Antibody changes at the surface of a PRC-barrel domain

An aspartate on a target loop sits between two arginines of the starting antibody, one from each chain. The target is a PRC-barrel domain-containing protein, possibly just one domain of it, and the binder is an Fv.

Target sequence: MIQMPPSGFGREILNRPILDGAGDTLGYLSDFIFDPRSGKVVSLLVLISEELDPALLPWPVKKGLLEVPVEEVAEISNAIRLHQ

Starting design: VH: DVQLVESGGGLVQPGGSRKLSCAASGFTFSKYDMHWVRQAPEMGLEWVAYINHDSDVIYYGDTVKGRFTISRDNPKNTLFLQMTSLRSEDTAMYYCARALGEGSRIRRGMDYWGQGTSVTVSS VL: NIMLTQSPSSLAVSAGERVTMSCKSTQSLYYIYAGKYRLAWYQQKPGQSPKLLIYWASTRDSGVPDRFTGSGSGTDFTLTINSVQPEDLAVYYCHQNFRPSTFGGGTKLEIK

Computed backbone of the complex, before any changes:
């Protein structure tokens, strides 16, 4: 179950830190992908820290952007927390 | 030279409140994550709280969660710890400490520490 | 919560001797996304604030003499001082930085 805030401007969540299950910052929200037919967010695009090893991440990395399925989001507050 | 100077300690009654300050100099404070760590008399170290450079990510130790609030004022290069509902077991030397490395990095350690400020909770 | 047990609680050695001390955790400290162990070692000399020695189990902080070596993996970690100097008189703490982070109880090193 994805925990989302009631509503807000999409621009307001950009640049929020993305936290993994251990509470460490994986990166910052750079953009998101949505399905224009449904208007639903499909994925978050995360600008990741260079300290992370892309080969060890569970989601694809392309040009420094980690594509995290929206289903991985556990909570959105001042930070975006992932389940894992 | 990196300097961290804690202040605001002293004697306080149980149930009381106190706000600690940590003045930072010698580095770009707004780029570093910060911690509070305490040490009871003749005891080991206990981590208290963490705040990232933008105040977007905050964590507390289990023994202080709900009673203590960490905050920072980046323009004034100052870290704070607001303590409430103080208990005798909160008696300790309180250190502020800088996280190693600019920005929110994979957790490494705390490379610079202040000299501490003493809080005594006694009736 | 992850607990750290340090041993021995204290020891005394002569200058020049090799010293090892242990830190054991109740859970693995491996962080898979960076391939690092989240264990650090701190030195606290009498009357002073702690000083970071080692992070990620084996990486020395800048300016730390190379006689200090961190090793170990999983749940078992060791700090080694290859040739103890008089200035190494201190309590040594290990620290894990998962949530919530915790310190070990410390190992007191005395120099004869």
């Amino acid at each position: 179950m994805i925990q989302m805030p009631p509503s807000g401007f999409g621009r307001e969540i950009l640049n929020r830190p993305i936290l993994d299950g251990a509470g460490d910052t994986l990166g910052y929200l750079s953009d998101f992908i949505f399905d224009p037919r449904s208007g639903k967010v499909v994925s978050l695009l995360v600008l990741i820290s260079e300290e992370l090893d892309p080969a060890l991440l569970p989601w694809p990395v392309k040009k420094g952007l980690l594509e995290v399925p929206v289903e991985e989001v556990a909570e959105i507050s001042n930070a975006i927390r992932l389940h894992q | 030279d990196v300097q961290l100077v804690e202040s605001g300690g002293g004697l306080v009654q149980p149930g009381g409140s106190r706000k600690l300050s940590c003045a930072a100099s010698g580095f770009t404070f707004s780029k570093y994550d910060m911690h509070w760590v305490r040490q009871a008399p003749e005891m080991g170290l206990e981590w208290v709280a963490y705040i990232n450079h933008d105040s977007d990510v905050i964590y507390y130790g289990d023994t202080v969660k709900g009673r203590f609030t960490i905050s920072r004022d980046n323009p004034k290069n100052t870290l704070f710890l607001q303590m409430t509902s103080l208990r005798s077991e909160d008696t300790a030397m309180y250190y502020c400490a800088r996280a190693l490395g600019e920005g929110s990095r994979i957790r490494r350690g705390m490379d610079y520490w202040g000299q501490g400020t003493s809080v005594t909770v006694s009736s | 919560n992850i607990m750290l047990t340090q041993s021995p609680s204290s020891l005394a050695v002569s200058a020049g001797e090799r010293v090892t001390m242990s830190c054991k955790s109740t859970q693995s400290l491996y962080y898979i996304y960076a391939g690092k162990y989240r264990l650090a070692w701190y030195q606290q000399k009498p009357g002073q604030s702690p000083k970071l020695l080692i992070y990620w189990a084996s990486t020395r902080d800048s300016g730390v003499p190379d006689r200090f070596t961190g090793s170990g993996s999983g749940t078992d970690f060791t700090l080694t001082i290859n040739s103890v100097q008089p200035e190494d008189l201190a309590v040594y703490y290990c620290h894990q930085n998962f949530r919530p982070s915790t310190f070990g109880g410390g190992t007191k090193l005395e120099i004869k």

That aspartate is D24. Antibody residues are marked VH or VL and numbered sequentially along each chain, without an antibody numbering scheme; unmarked residues belong to the target. All structures are models, and every verdict on binding is a prediction from the modeled interface, not a measurement. Each trial alters the reference, the best design so far, and its changes are kept only if it ranks better.

1. What do VH V57L and VL Y33D do? The pair ranks worse than the starting design, and the complex cannot be modeled reliably. In the reference, VH V57 rests on P17 and L19, while VL Y33 lies against D20, L26, L57, P58 and Q84. A short, acidic side chain plausibly suits that partly hydrophobic patch poorly, though either change could be responsible.

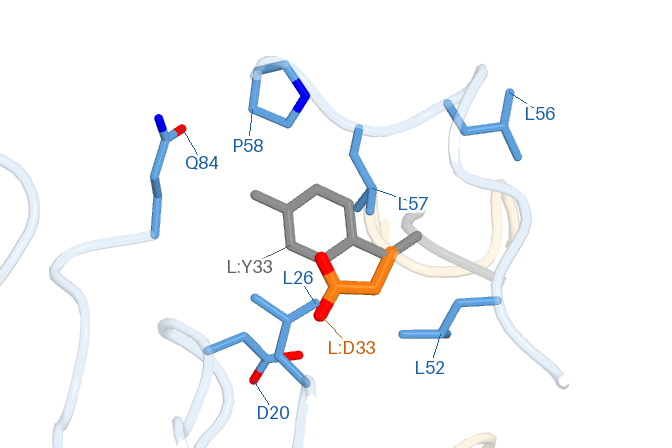
VL Y33D near D20, L26, L57 and P58, with the old side chain gray, the new one orange and target residues blue. These views use one predicted model apiece and draw its polar contacts as dashes; some don't hold up in repeat predictions, and the text doesn't count them.

2. How does VH D56W fare with VL Y33G? The combination is predicted to be strongly deleterious. Glycine removes the VL Y33 ring altogether, and tryptophan adds bulk where VH D56 touches P17. Lost packing is a reasonable guess, but there is no dependable pose to check it against.

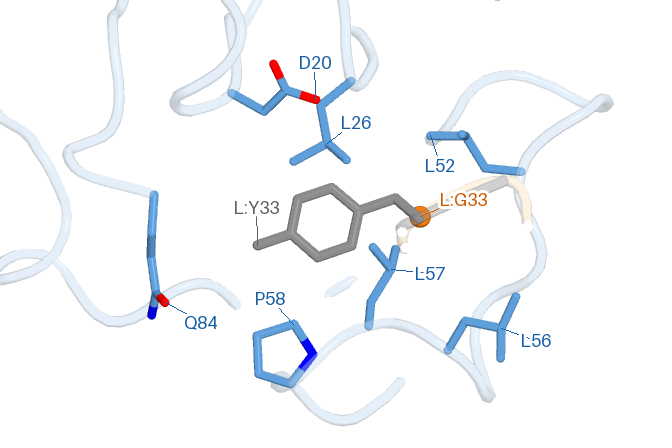
VL Y33G beside D20, L26, L57 and P58.

3. What follows from VH V57I, VL Y31D and VL F98W? Together they are predicted to be neutral, so the reference stands. VH I57 still covers P17 and L19. VL D31 gives up the tyrosine's hydrogen bond to D20 and brings negative charge near D24, while VL W98 only grazes A22 and D24. New backbone hydrogen bonds, from VH R107 to T25 and VL R99 to A22, may compensate.

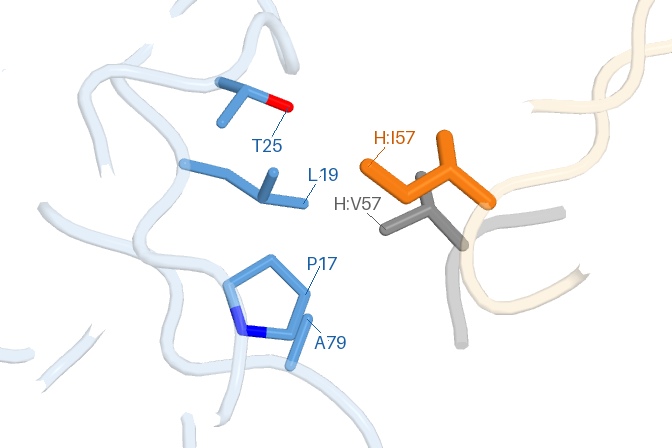
VH V57I next to P17, L19 and T25.

4. What about VH Y59N with VH I106K? These are computed to be unfavorable, and the binding pose is uncertain. In the reference, VH Y59 hydrogen-bonds to R81 and the G23 backbone, and VH I106 nestles against E51 and L52. Asparagine may lack the reach, and lysine may be a poor partner for leucine.

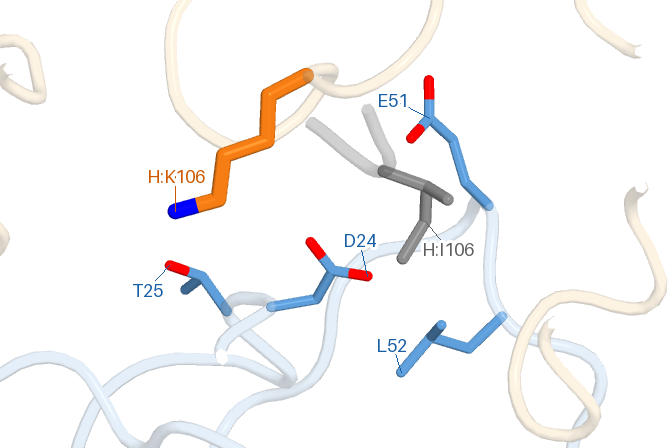
VH I106K, laid onto the earlier design's pose, near D24, E51 and L52.

5. Where do VH D56S, VL Y31N and VL R99H lead? The design ranks worse. The original side chains touch P17, D20 and G23, respectively, and each replacement is smaller. Without a trustworthy model of the complex, the loss cannot be traced to any one of them.

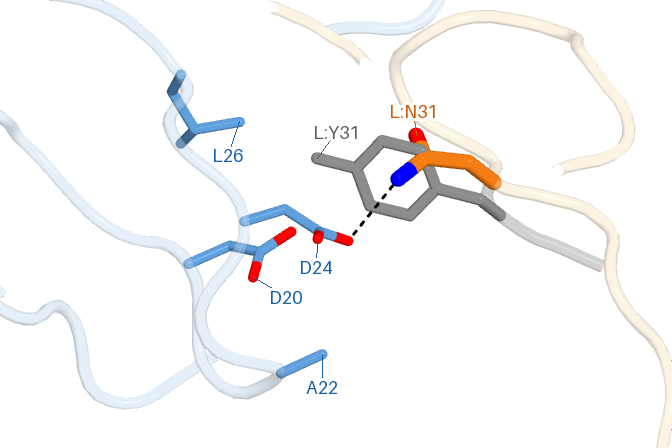
VL Y31N near D20, A22 and D24.

6. What happens with VH R107V and VL R38K? They are expected to enhance affinity greatly, and this design becomes the reference. Both arginines form salt bridges with D24 beforehand. Afterward VL K38 keeps its bridge, while VH V107 only brushes the aspartate. Lysine evidently can serve as the partner for D24, but the contacts do not explain so large a gain.

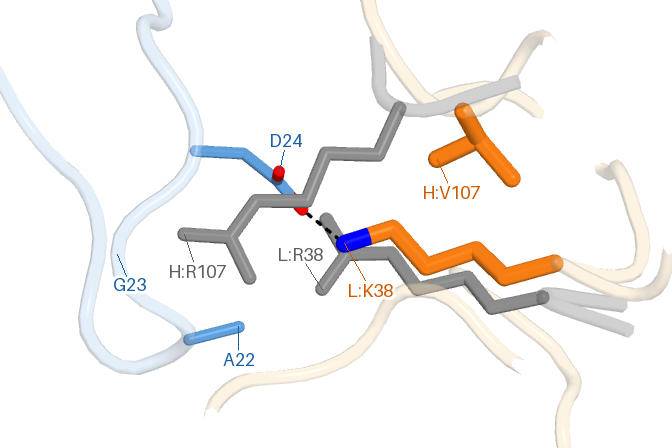
VL R38K and VH R107V around A22, G23 and D24.

7. What is the effect of VH D56T, VL Y33K and VL F98P? The set ranks far worse. VL K33 gains a salt bridge with D20 but loses the tyrosine's contact with P58. VL P98 no longer holds A22, and VH Y59 loses its bond to R81, although VH T56 adds contact with N78. The new charge pair apparently cannot offset the losses.

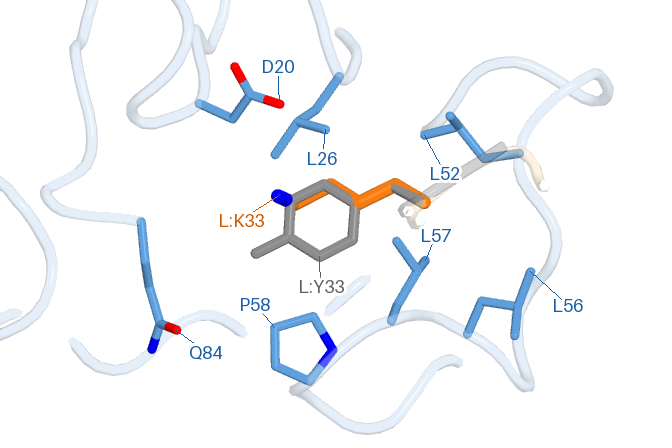
VL Y33K among D20, L26, L57 and P58.

8. How do VH R105K and VH V107R compare with the reference? They are predicted to be deleterious. VH K105 only skims D24 and E51, where arginine lay against E51. VH R107 recovers its salt bridge with D24 and bonds to the A22 backbone. Those look like gains, so the contacts leave the decline largely unexplained.

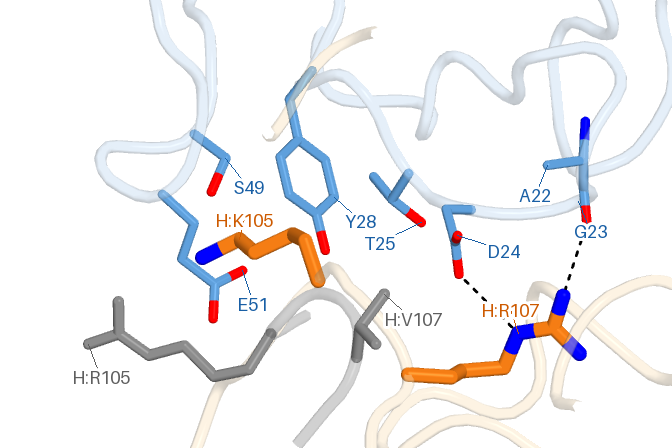
VH R105K and VH V107R near A22, D24 and E51.

9. What comes of VH R108P, VL Y33W and VL A34K? They are expected to reduce affinity sharply, and no convincing pose emerges. Proline cannot supply the salt bridge from VH R108 to E51 and may distort CDR-H3. Both VL changes add bulk, one at the leucine patch and one where alanine scarcely meets E51, D53 and L56. Their separate effects are unknown.

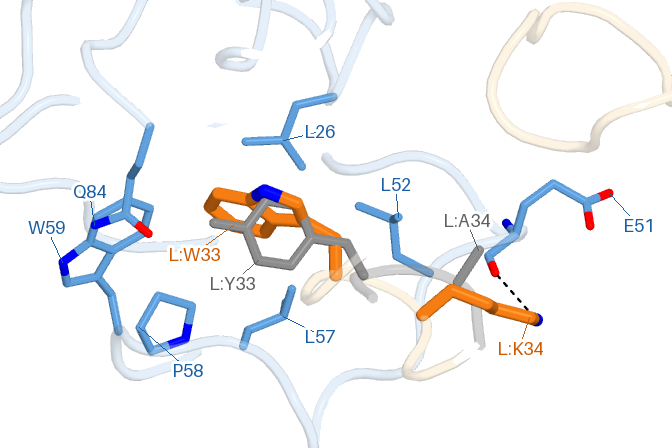
VL Y33W and VL A34K near L26, E51, L52 and L57.

10. What do VH D56Y and VH R105A bring? The design ranks about the same and is not kept. VH Y56 extends the contact at P17 to R16 and N78, while VH A105 nearly lets go of E51. VH S104 shifts from touching T25 to hydrogen-bonding with E51, and VH H53 meets Y28. Gains and losses may simply cancel.

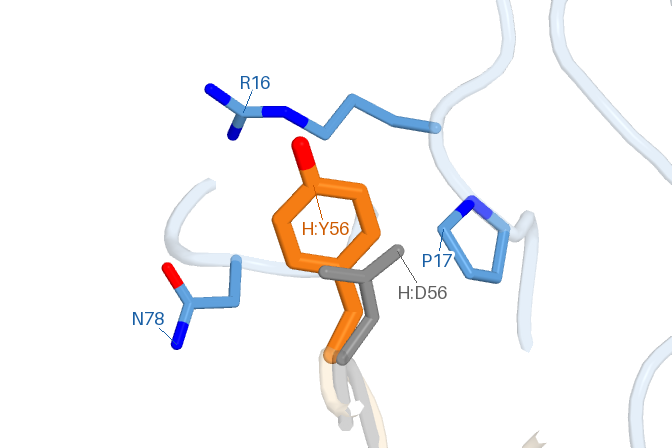
VH D56Y beside R16, P17 and N78.

11. How does the design respond to VH D56Q, VH R105E and VL A34K? The trio is computed to be favorable and becomes the reference. Instead of leaning on E51, VH E105 lies against T25 and Y28, pairs backbone to backbone with T25, and hydrogen-bonds to Y28 and, through its backbone, E51. VL K34 reaches L52 and the E51 backbone, which alanine hardly approaches. VH Q56 trades contact with P17 for a backbone hydrogen bond to N78. A closer fit of CDR-H3 may contribute, but no single change can be credited.

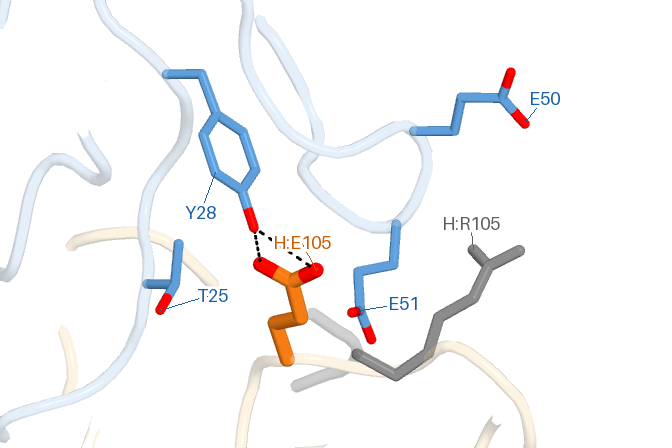
VH R105E near T25, Y28 and E51.

12. What results from VH V57I, VH V107R and VL Y37N? The outcome is computed to be highly unfavorable, with no reliable pose. In the reference, VH V57 touches L19, VH V107 bonds to D24 through its backbone, and VL Y37 has no lasting target contact. Since VH V57I was tolerated in trial 3 and VH R107 is the starting residue, VL Y37 might support its loop indirectly, though this is untested.

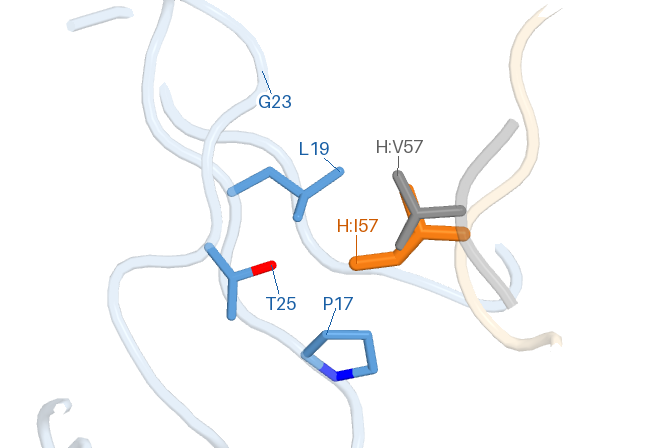
VH V57I near P17, L19 and G23.

13. What about VH S104A, VL Y31I and VL R99E? This variant ranks far worse. VH A104 touches Y28 but cannot make serine's hydrogen bond to E51, and VL I31 loses tyrosine's bond to D20. VL E99 keeps a backbone link to A22 but forfeits arginine's salt bridge with D24 and contact with G23. VH E105 also leaves T25 and sits near the like-charged E51. The acidic surface seems to lose too many polar partners at once.

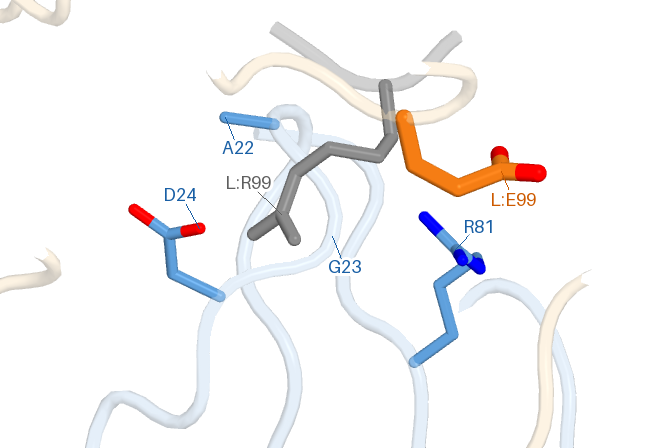
VL R99E near A22, G23, D24 and R81.

14. How do VH S104K, VL Y31K and VL Y33Q perform? They are predicted to be severely deleterious, leaving the pose unresolved. Lysines might seem natural partners for E51 and D20, but they replace residues already hydrogen-bonded there. Glutamine also removes the VL Y33 ring, which in this reference reaches W59 too. Complementary charge alone appears insufficient.

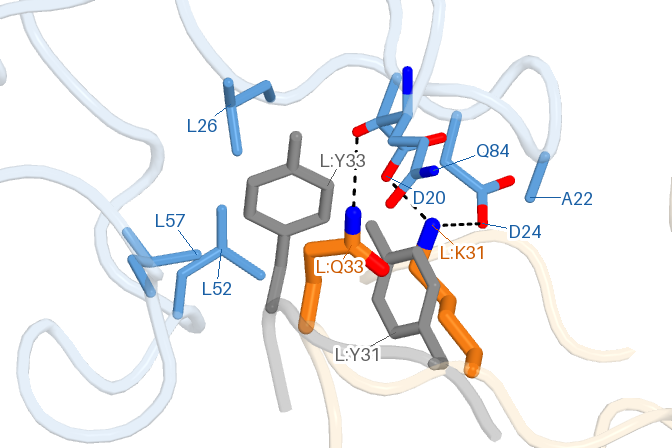
VL Y33Q and VL Y31K near D20, D24, L26 and L57.

15. What is the verdict on VH V57L, VH S104F and VL Y33I? A large drop in affinity is expected. VH F104 lacks the hydroxyl that bonds to E51, VH L57 reshapes the contact with L19, and VL I33 offers neither a flat ring nor a hydroxyl for the Q84 backbone. These explanations are tentative because the model finds no secure placement.

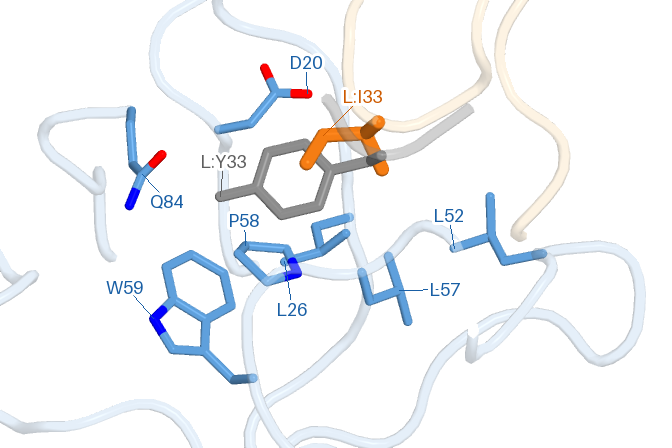
VL Y33I beside L26, L57, P58 and W59.

16. What happens when VL Y31I joins VL Y33W? The pair ranks far worse. VL I31 loses D20 and D24 and only grazes A22. VL W33 hydrogen-bonds to D20 and reaches L52 and L56, but abandons P58, W59 and Q84. VH S104 loses its bond to E51, and VH E105 its bonds to T25 and Y28, suggesting that the disturbance spreads to CDR-H3.

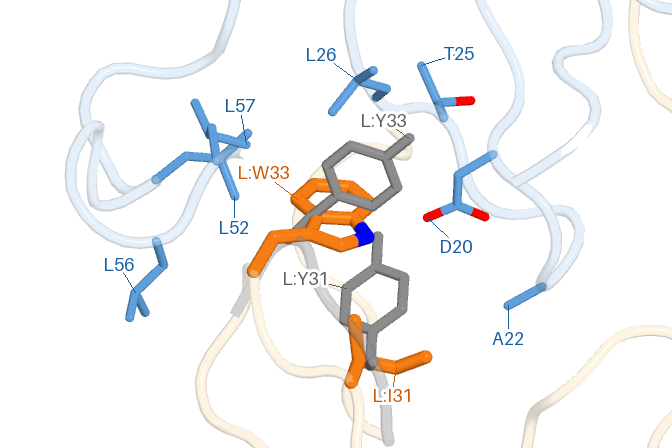
VL Y33W and VL Y31I near D20, A22, L26 and L57.

17. What do VH E105K, VH V107R and VL I32P yield? They are predicted to be beneficial and are kept. VH K105 loses the hydrogen bond to Y28 but retains the packing on T25 and Y28 and the backbone bonds to T25 and E51. VH R107 adds a salt bridge with D24 and a bond to the A22 backbone. VL P32, like isoleucine, makes little contact. The gain comes despite VH Y59 losing R81 and VL R99 approaching that like charge. The same VH K105 and VH R107 ranked worse in trial 8, so their surroundings probably matter.

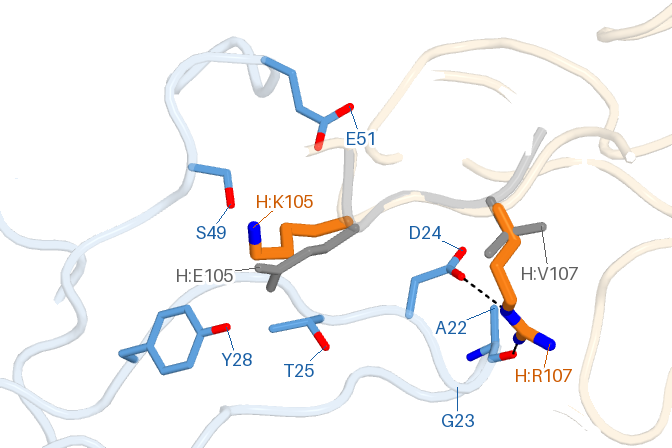
VH E105K and VH V107R near A22, D24, T25, Y28 and E51.

The design from trial 17 is the best overall. It ranks far better than the start, has a confidently modeled interface, and differs by VH D56Q, VH R105K, VL I32P, VL A34K and VL R38K.

Final design: VH: DVQLVESGGGLVQPGGSRKLSCAASGFTFSKYDMHWVRQAPEMGLEWVAYINHDSQVIYYGDTVKGRFTISRDNPKNTLFLQMTSLRSEDTAMYYCARALGEGSKIRRGMDYWGQGTSVTVSS VL: NIMLTQSPSSLAVSAGERVTMSCKSTQSLYYPYKGKYKLAWYQQKPGQSPKLLIYWASTRDSGVPDRFTGSGSGTDFTLTINSVQPEDLAVYYCHQNFRPSTFGGGTKLEIK

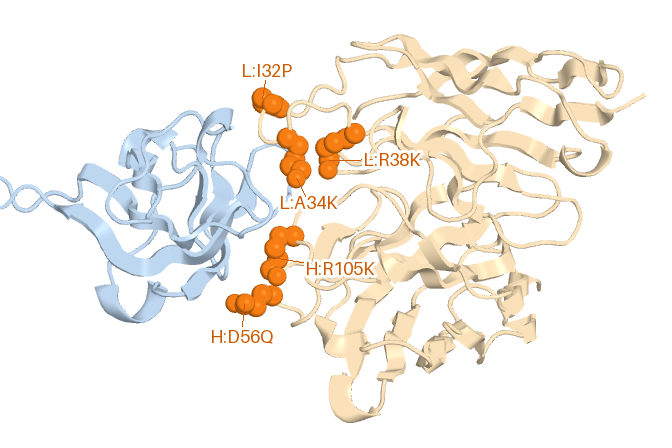
The final complex, with the target pale blue, the binder pale orange and side chains that differ from the start as orange spheres.

What does this target want from a binder? The predictions favor tyrosine at VL 33, spanning D20, L26, L57, P58 and Q84. Every design replacing it ranks worse, although always with other changes present. Around the acidic residues, they favor fitted polar partners: VL Y31 at D20, VL K38 and VH R107 at D24, and VH S104, VH R108 and VL K34 at E51. Arginine at VH 107 depends on context, since valine also features in a large improvement.

At VH 105, backbone bonding and a long side chain against T25 and Y28 seem to matter more than charge. VH V57 on P17 and L19, and VH I106 on L52, supply hydrophobic contact, while VH Y59, VL F98 and VL R99 hold A22 and G23. The predictions discourage trading aromatic packing for charge, removing the VH S104 hydroxyl, and assuming that another salt bridge will improve the design.